# Designing a minibinder against a bacterial cupin domain-containing protein

The target was a bacterial cupin domain-containing protein, or possibly one domain of it.

Target sequence: MTASDKSGAIVTPDTAKVLHAFGEEVTIHLDGDRTAGTLTMWTEITPPGGGPPPHYHLNEDETFHVLEGRVSFLLDGKWREVGPGGAAFMPRGVIHTFKNVGDRPSRMLLTTTPSGFEKFFARCAAEFAKPGGPDMSRIIEIGVEHGIHFVQE

Starting binder: DKKKKKKKFKFFFIFLIILFLLIRVAFSKVISKSGKGKKIVFEFIMFLLEIMYDALKEASKDVDSDDDDYSELTNLQFKVILLRQKLKKYQKRQ

Predicted complex (target, then binder):
Amino acid sequence: MTASDKSGAIVTPDTAKVLHAFGEEVTIHLDGDRTAGTLTMWTEITPPGGGPPPHYHLNEDETFHVLEGRVSFLLDGKWREVGPGGAAFMPRGVIHTFKNVGDRPSRMLLTTTPSGFEKFFARCAAEFAKPGGPDMSRIIEIGVEHGIHFVQE
Amino acid sequence: DKKKKKKKFKFFFIFLIILFLLIRVAFSKVISKSGKGKKIVFEFIMFLLEIMYDALKEASKDVDSDDDDYSELTNLQFKVILLRQKLKKYQKRQ
């Protein structure tokens, strides 16, 4: 038998799934199916002033690597701006967010460990694609189902 | 005429941001006090938040998803819903 529960993957951007939600463009490079559930990796393009509300993950640790632009991260109640080459680690249970504080779109490479973010984001993208826009109460419910909790600033 | 619509939208959006901030201040003051008027103030705040959410949802129908205004509208919708949920939780604890 040659079937494997775990195998490597090499991907190119032309086969990547592109999702749109929260004014963000997310390109999924590696998902749970490709990584045997070990991680999700994506690129996130954020317009000026964009970024999610503060939130935390119950089930995933999250990494951020700034590729382009000026991004400010919220961690431990403090905002800190970084540029290209900057990185952030946001472990599960820790309230965080980011904001594009530049005047051009920002680009970041992100991961979660373990995987699962792509399923959450795809469900959000389906809501944002609805005529008349998303039901934000439903977005919050979807978040809870995936262990992602938005908090009031 | 497109520029005029954008300017009207920005003015309206700024008004909603200011109103939301005033509601947050009112809520924090009510939480820090006890008194008989508390329930009426909660119900009025909940009513205002519902009107704001409906207005924001209607406004988002006219904004392209790649426009800077779209992400600002989305974030304010989040803040309104989250505050409404916080008020409901606080009311249940009382």

All structures and binding changes described here were computed predictions, not experimental observations.

## Helix 2 and the target's G132 loop

The first mutant, K61N in binder helix 2, was computed to be favorable. Lysine had rested against target G132; asparagine kept that contact and added a hydrogen bond to the glycine's backbone. Binder K57 also gained a hydrogen bond to the backbone of target P134. A short amide probably suited this loop, where glycine leaves the main chain accessible. The mutant became the parent, the best design so far, on which further changes were made.

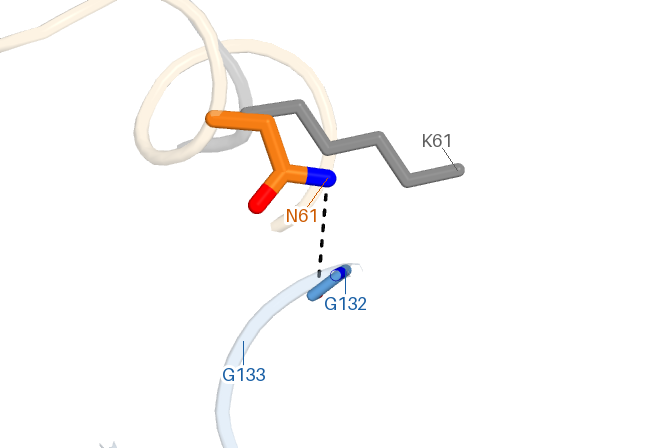
K61N beside target G132 and G133, with the old side chain in gray, the new one in orange and target residues in blue. Here and below, any dashes link polar atoms that lie close in one sampled model; the discussion ignores those that don't recur across predictions.

## Helix 3 at the target's F22 and P47 loops

Y70Q and T74V, made together in binder helix 3, were computed to be unfavorable. Tyrosine had touched target G23 and F128, but glutamine reached only G23. Valine, like threonine, lay against target F22 and F128. Elsewhere, binder R24 and N61 lost their hydrogen bonds to the target backbone. Losing aromatic contact with F128 was a plausible cause, though the pairing left this uncertain. The parent stayed.

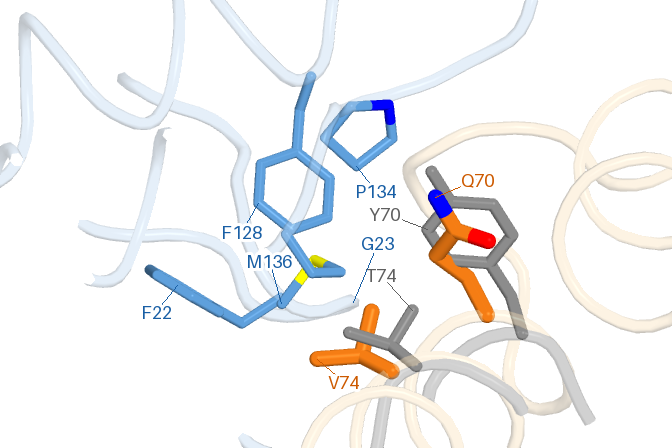
Y70Q and T74V near target F22, G23, F128 and M136.

N75D alone was also computed to be unfavorable and was dropped. Binder N75 had hydrogen-bonded to the backbone of target G51, whereas the mutant could not be placed reliably on the target. Aspartate is similar in size but charged, and its side chain cannot normally donate a hydrogen bond, so it probably made a poor partner for the loop's carbonyls.

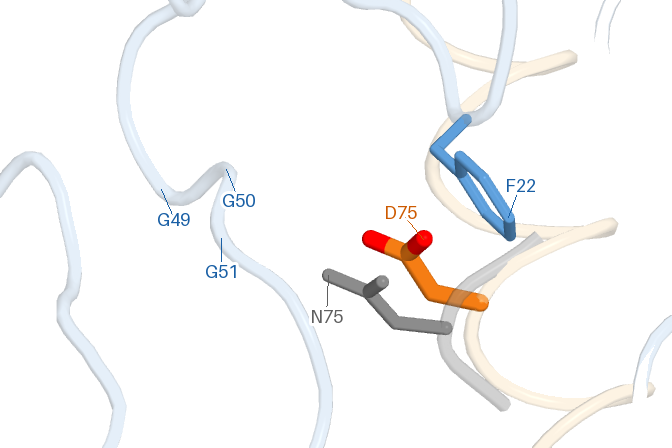
N75D beside target F22, G49, G50 and G51.

The combination of F20Y and S71A was computed to be favorable and became the parent. In helix 1, either aromatic residue only grazed target Q152. Serine 71 had skimmed target F22, G23, P47 and G50, while alanine settled against P47, although binder Q77 lost contact with target M136. A methyl group may have suited the proline ring better than a hydroxyl did, but neither change was tested alone.

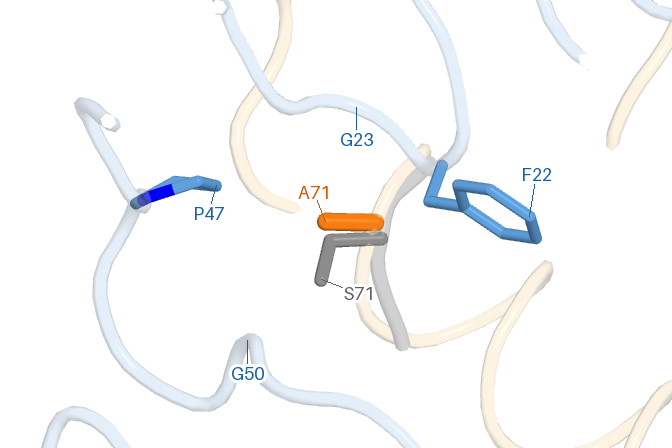
S71A among target F22, G23, P47 and G50.

## The binder's N-terminus

K2I was computed to be essentially neutral. Neither lysine nor isoleucine made lasting contact with the target from this end of helix 1, which probably explained the indifference. The parent kept its lysine.

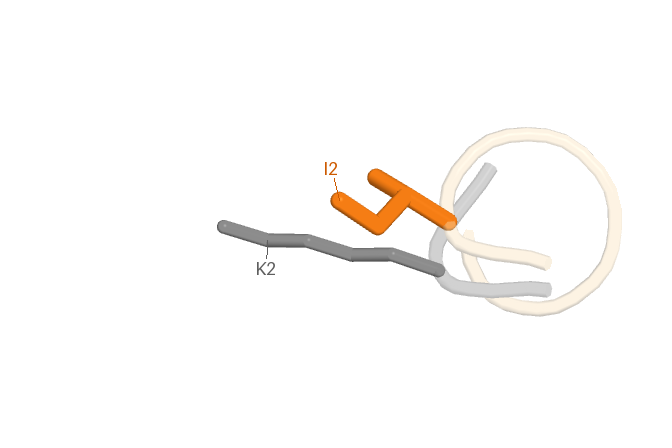
K2I, with no target residue close enough to be drawn.

## Helices 2 and 3 along the target loops

For K57Q with N75K, the computed effect was strongly unfavorable. In the parent, K57 hydrogen-bonded to the backbone of target P134, and N75 to that of target G49 and G51. The mutant had no dependable binding geometry and was discarded. Lysine may have been too long to replace asparagine against the loop, though K57Q could also have contributed.

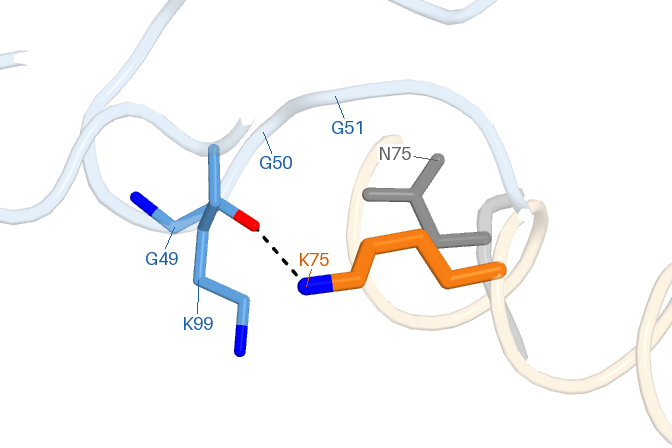
N75K near target G49, G50, G51 and K99.

K57E with A71E was likewise computed to be strongly unfavorable, leaving the parent in place. Its position on the target was too uncertain to assign new contacts. Glutamate could not have donated lysine's hydrogen bond to target P134, and at binder position 71 it may have forced a large, charged group into the spot where alanine met target P47.

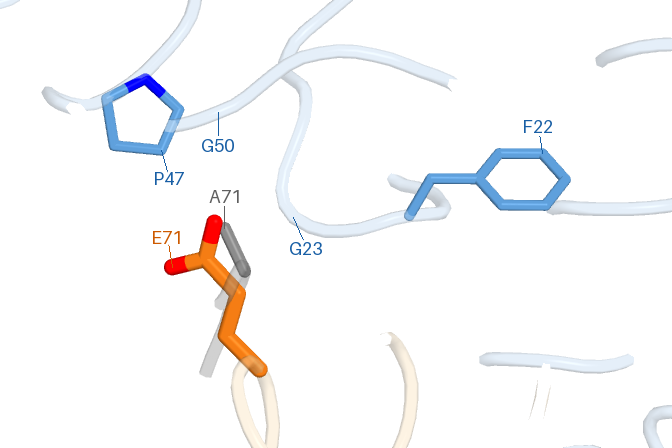
A71E beside target F22, G23, P47 and G50.

## The hydrophobic patch and its rim

Together, N61V and F78L were computed to be about neutral and were not adopted. Valine gave up asparagine's hydrogen bond and contact with target G132. Binder F78, in helix 3, had lain among target F22, P53, M136, I139, I140 and F150; the smaller leucine kept all but F22 and I139. Nearby, binder T74 traded target F22 for M136, and binder N75 gained target P53. Gains and losses may have offset one another.

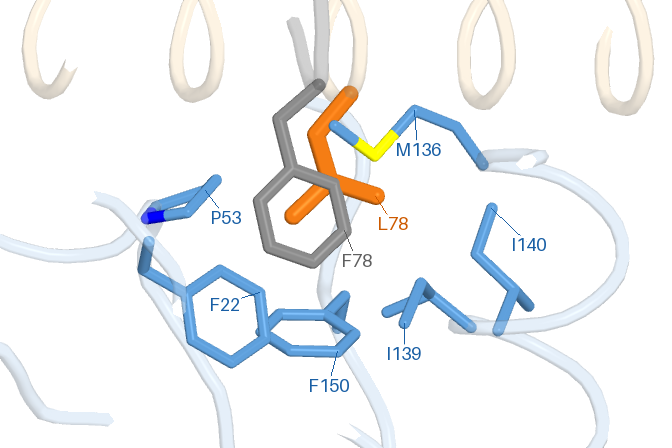
F78L among target F22, P53, M136, I139, I140 and F150.

Paired instead with E72Q, F78L gave a mutant that was computed to be favorable, and both changes entered the parent. Leucine again met target P53, M136, I140 and F150, and glutamine touched target G49 as glutamate had. Binder A71 gained target G23, while binder R24 lost its hydrogen bond to target E153. Leucine thus seemed adequate for this nonpolar patch. The difference from the preceding mutant could have come from keeping N61, removing the charge at position 72, or both.

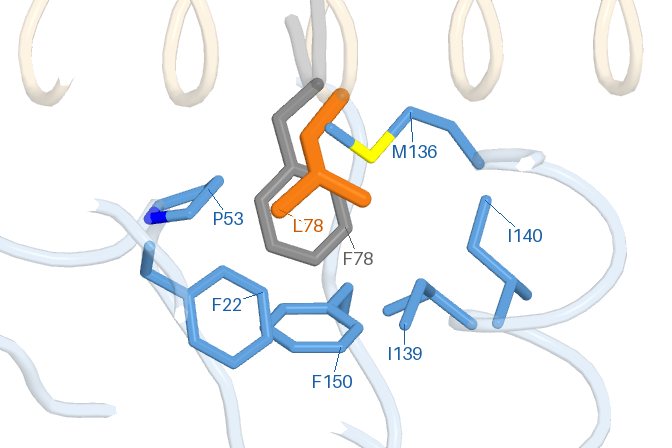
F78L with surrounding target residues, including P53, M136, I140 and F150.

R24N with L82Q was computed to be strongly unfavorable and was rejected. Binder R24 had leaned on target E153, and binder L82 on target I140, F150 and Q152; the mutant yielded no trustworthy complex. A polar amide probably suited the isoleucine and phenylalanine poorly, and asparagine may have lacked arginine's reach.

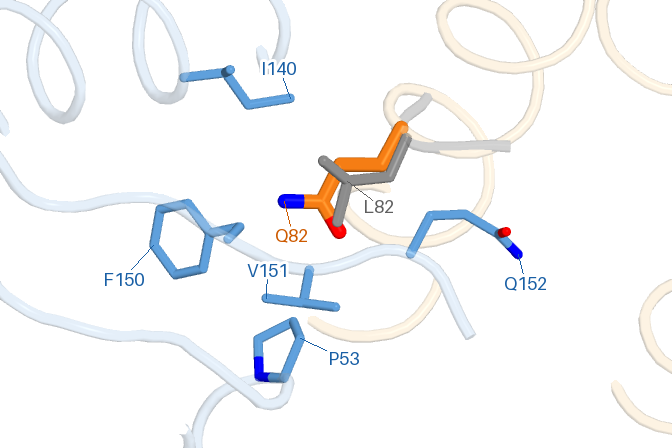
L82Q, laid onto the parent's pose, near target P53, I140, F150 and Q152.

Little net effect was computed for N61E with Q77F, so the parent stood. Glutamate only brushed target G132, without asparagine's hydrogen bond, while phenylalanine contacted target M136 as glutamine had. Binder Y53 and K57 lost their hydrogen bonds to the target, but binder N75 gained one to the backbone of target P52. This suggested that the helix 2 hydrogen bonds could be compensated for elsewhere.

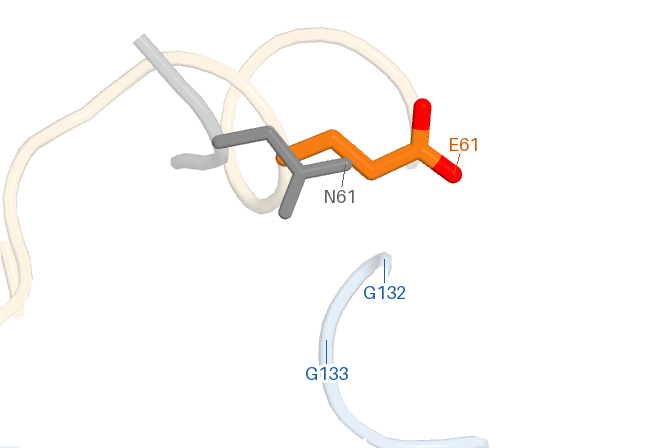
N61E next to target G132 and G133.

## Along helix 3 and toward the target's C-terminus

The mutant carrying A71Y and L78S was computed to be strongly unfavorable. No convincing bound arrangement emerged, and it was set aside. Tyrosine may have been too bulky for alanine's place against target G23 and P47. Serine, small and polar, was unlikely to replace leucine against target P53, M136, I140 and F150. Either problem might have sufficed.

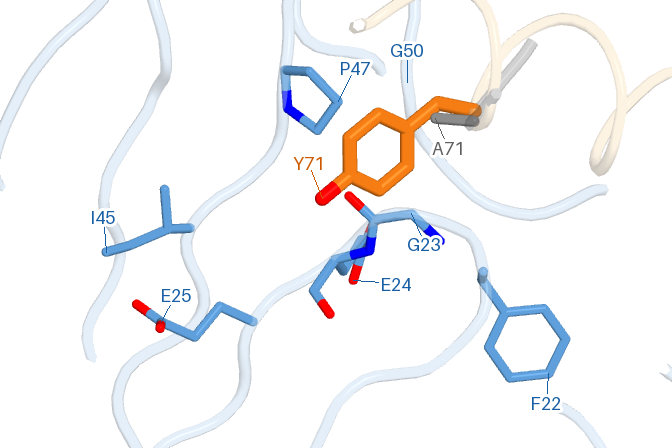
A71Y, laid onto the parent's pose, near target F22, G23, P47 and G50.

A strongly unfavorable effect was also computed for R24Y with A71V, and neither was kept. Tyrosine touched target Q152, where arginine had touched E153. Valine retained target P47 but exchanged G23 for G50. Meanwhile, binder D68 lost target P47 and P48, and binder Q72 lost target G49. The branched side chain may have pushed its neighbors off the loop, although the share due to R24Y was unknown.

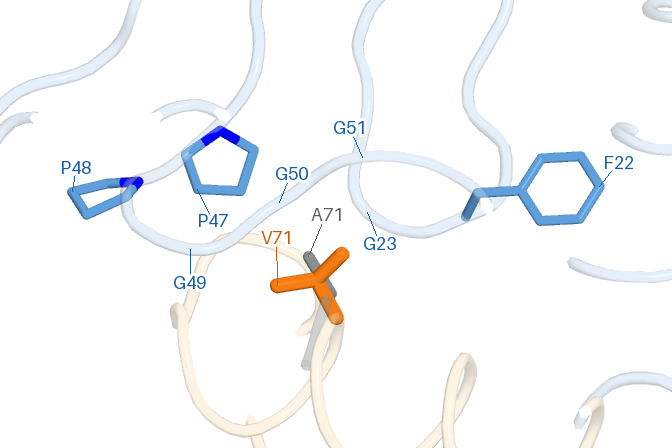
A71V beside target F22, G23 and the loop from P47 to G51.

K86H, further along helix 3, was computed to be roughly neutral and was not carried forward. Histidine stayed against target Q152 but lacked lysine's hydrogen bond to it. Binder R24 regained its bond to the backbone of target E153, perhaps balancing the loss.

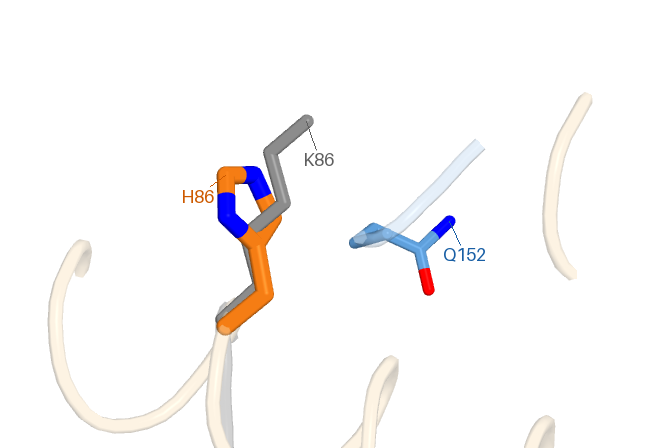
K86H next to target Q152.

When T74V was combined with Q77H, the result was computed to be favorable, and both were retained. Threonine had contacted target F128 and M136, whereas valine met F22 and F128. Histidine took over glutamine's contact with M136. Binder Y53 and K57 lost their hydrogen bonds to the target, so the contacts did not fully explain the gain. Nonpolar valine may have suited the aromatic rings, which would point to Y70Q as the liability in the earlier pairing, but Q77H could equally have supplied the benefit here.

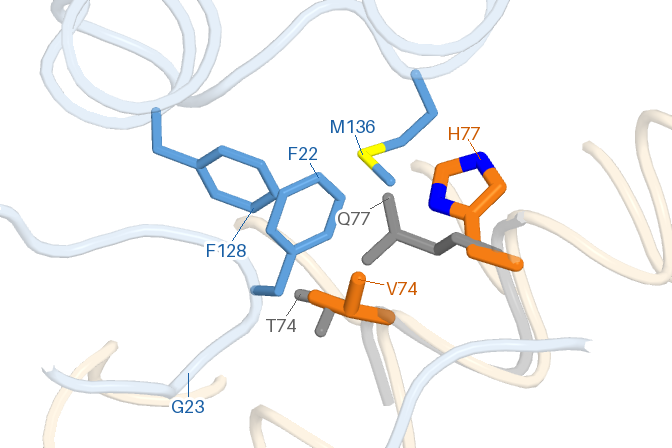
T74V and Q77H near target F22, G23, F128 and M136.

## The interface as a whole

That mutant was the best design overall, carrying F20Y, K61N, S71A, E72Q, T74V, Q77H and F78L. It was computed to be far more favorable than the start, with a confidently predicted interface.

Final binder: DKKKKKKKFKFFFIFLIILYLLIRVAFSKVISKSGKGKKIVFEFIMFLLEIMYDALKEASNDVDSDDDDYAQLVNLHLKVILLRQKLKKYQKRQ

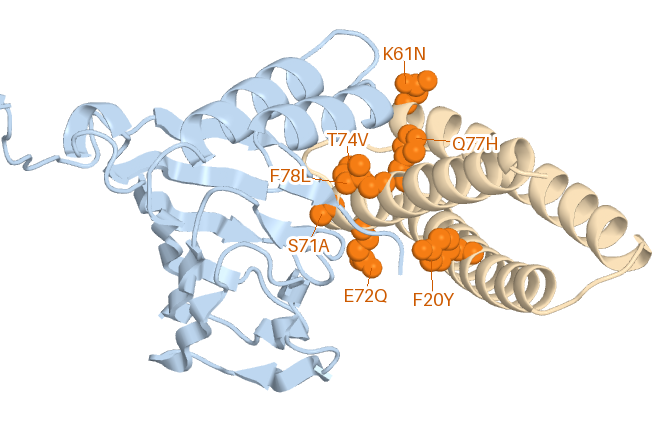
The final complex, with the target in pale blue, the binder in pale orange and side chains that differ from the start as orange spheres.

The predictions favored an interface carried by binder helix 3, with a nonpolar center. Binder V74, L78, I81 and L82 together covered target F22, P53, F128, M136, I140 and F150. Beside them, aromatic Y70 met target F128, and H77 met target M136. Along the target's glycine-rich loop, the favored binder had a small alanine at 71, an uncharged glutamine at 72 and an asparagine at 75 to hydrogen-bond with the backbone.

At the rim, long, positive side chains complemented the target's C-terminus: binder R24 and K79 formed modelled salt bridges with target E153, and binder K86 hydrogen-bonded to target Q152, though histidine did about as well there. Asparagine at binder position 61 helped early but was not among the final contacts.

The predictions argued against aspartate at binder position 75. With the caution that paired changes require, they also disfavored lysine there, valine or larger residues at 71, polar residues at 78 or 82, and the replacement of Y70 or R24.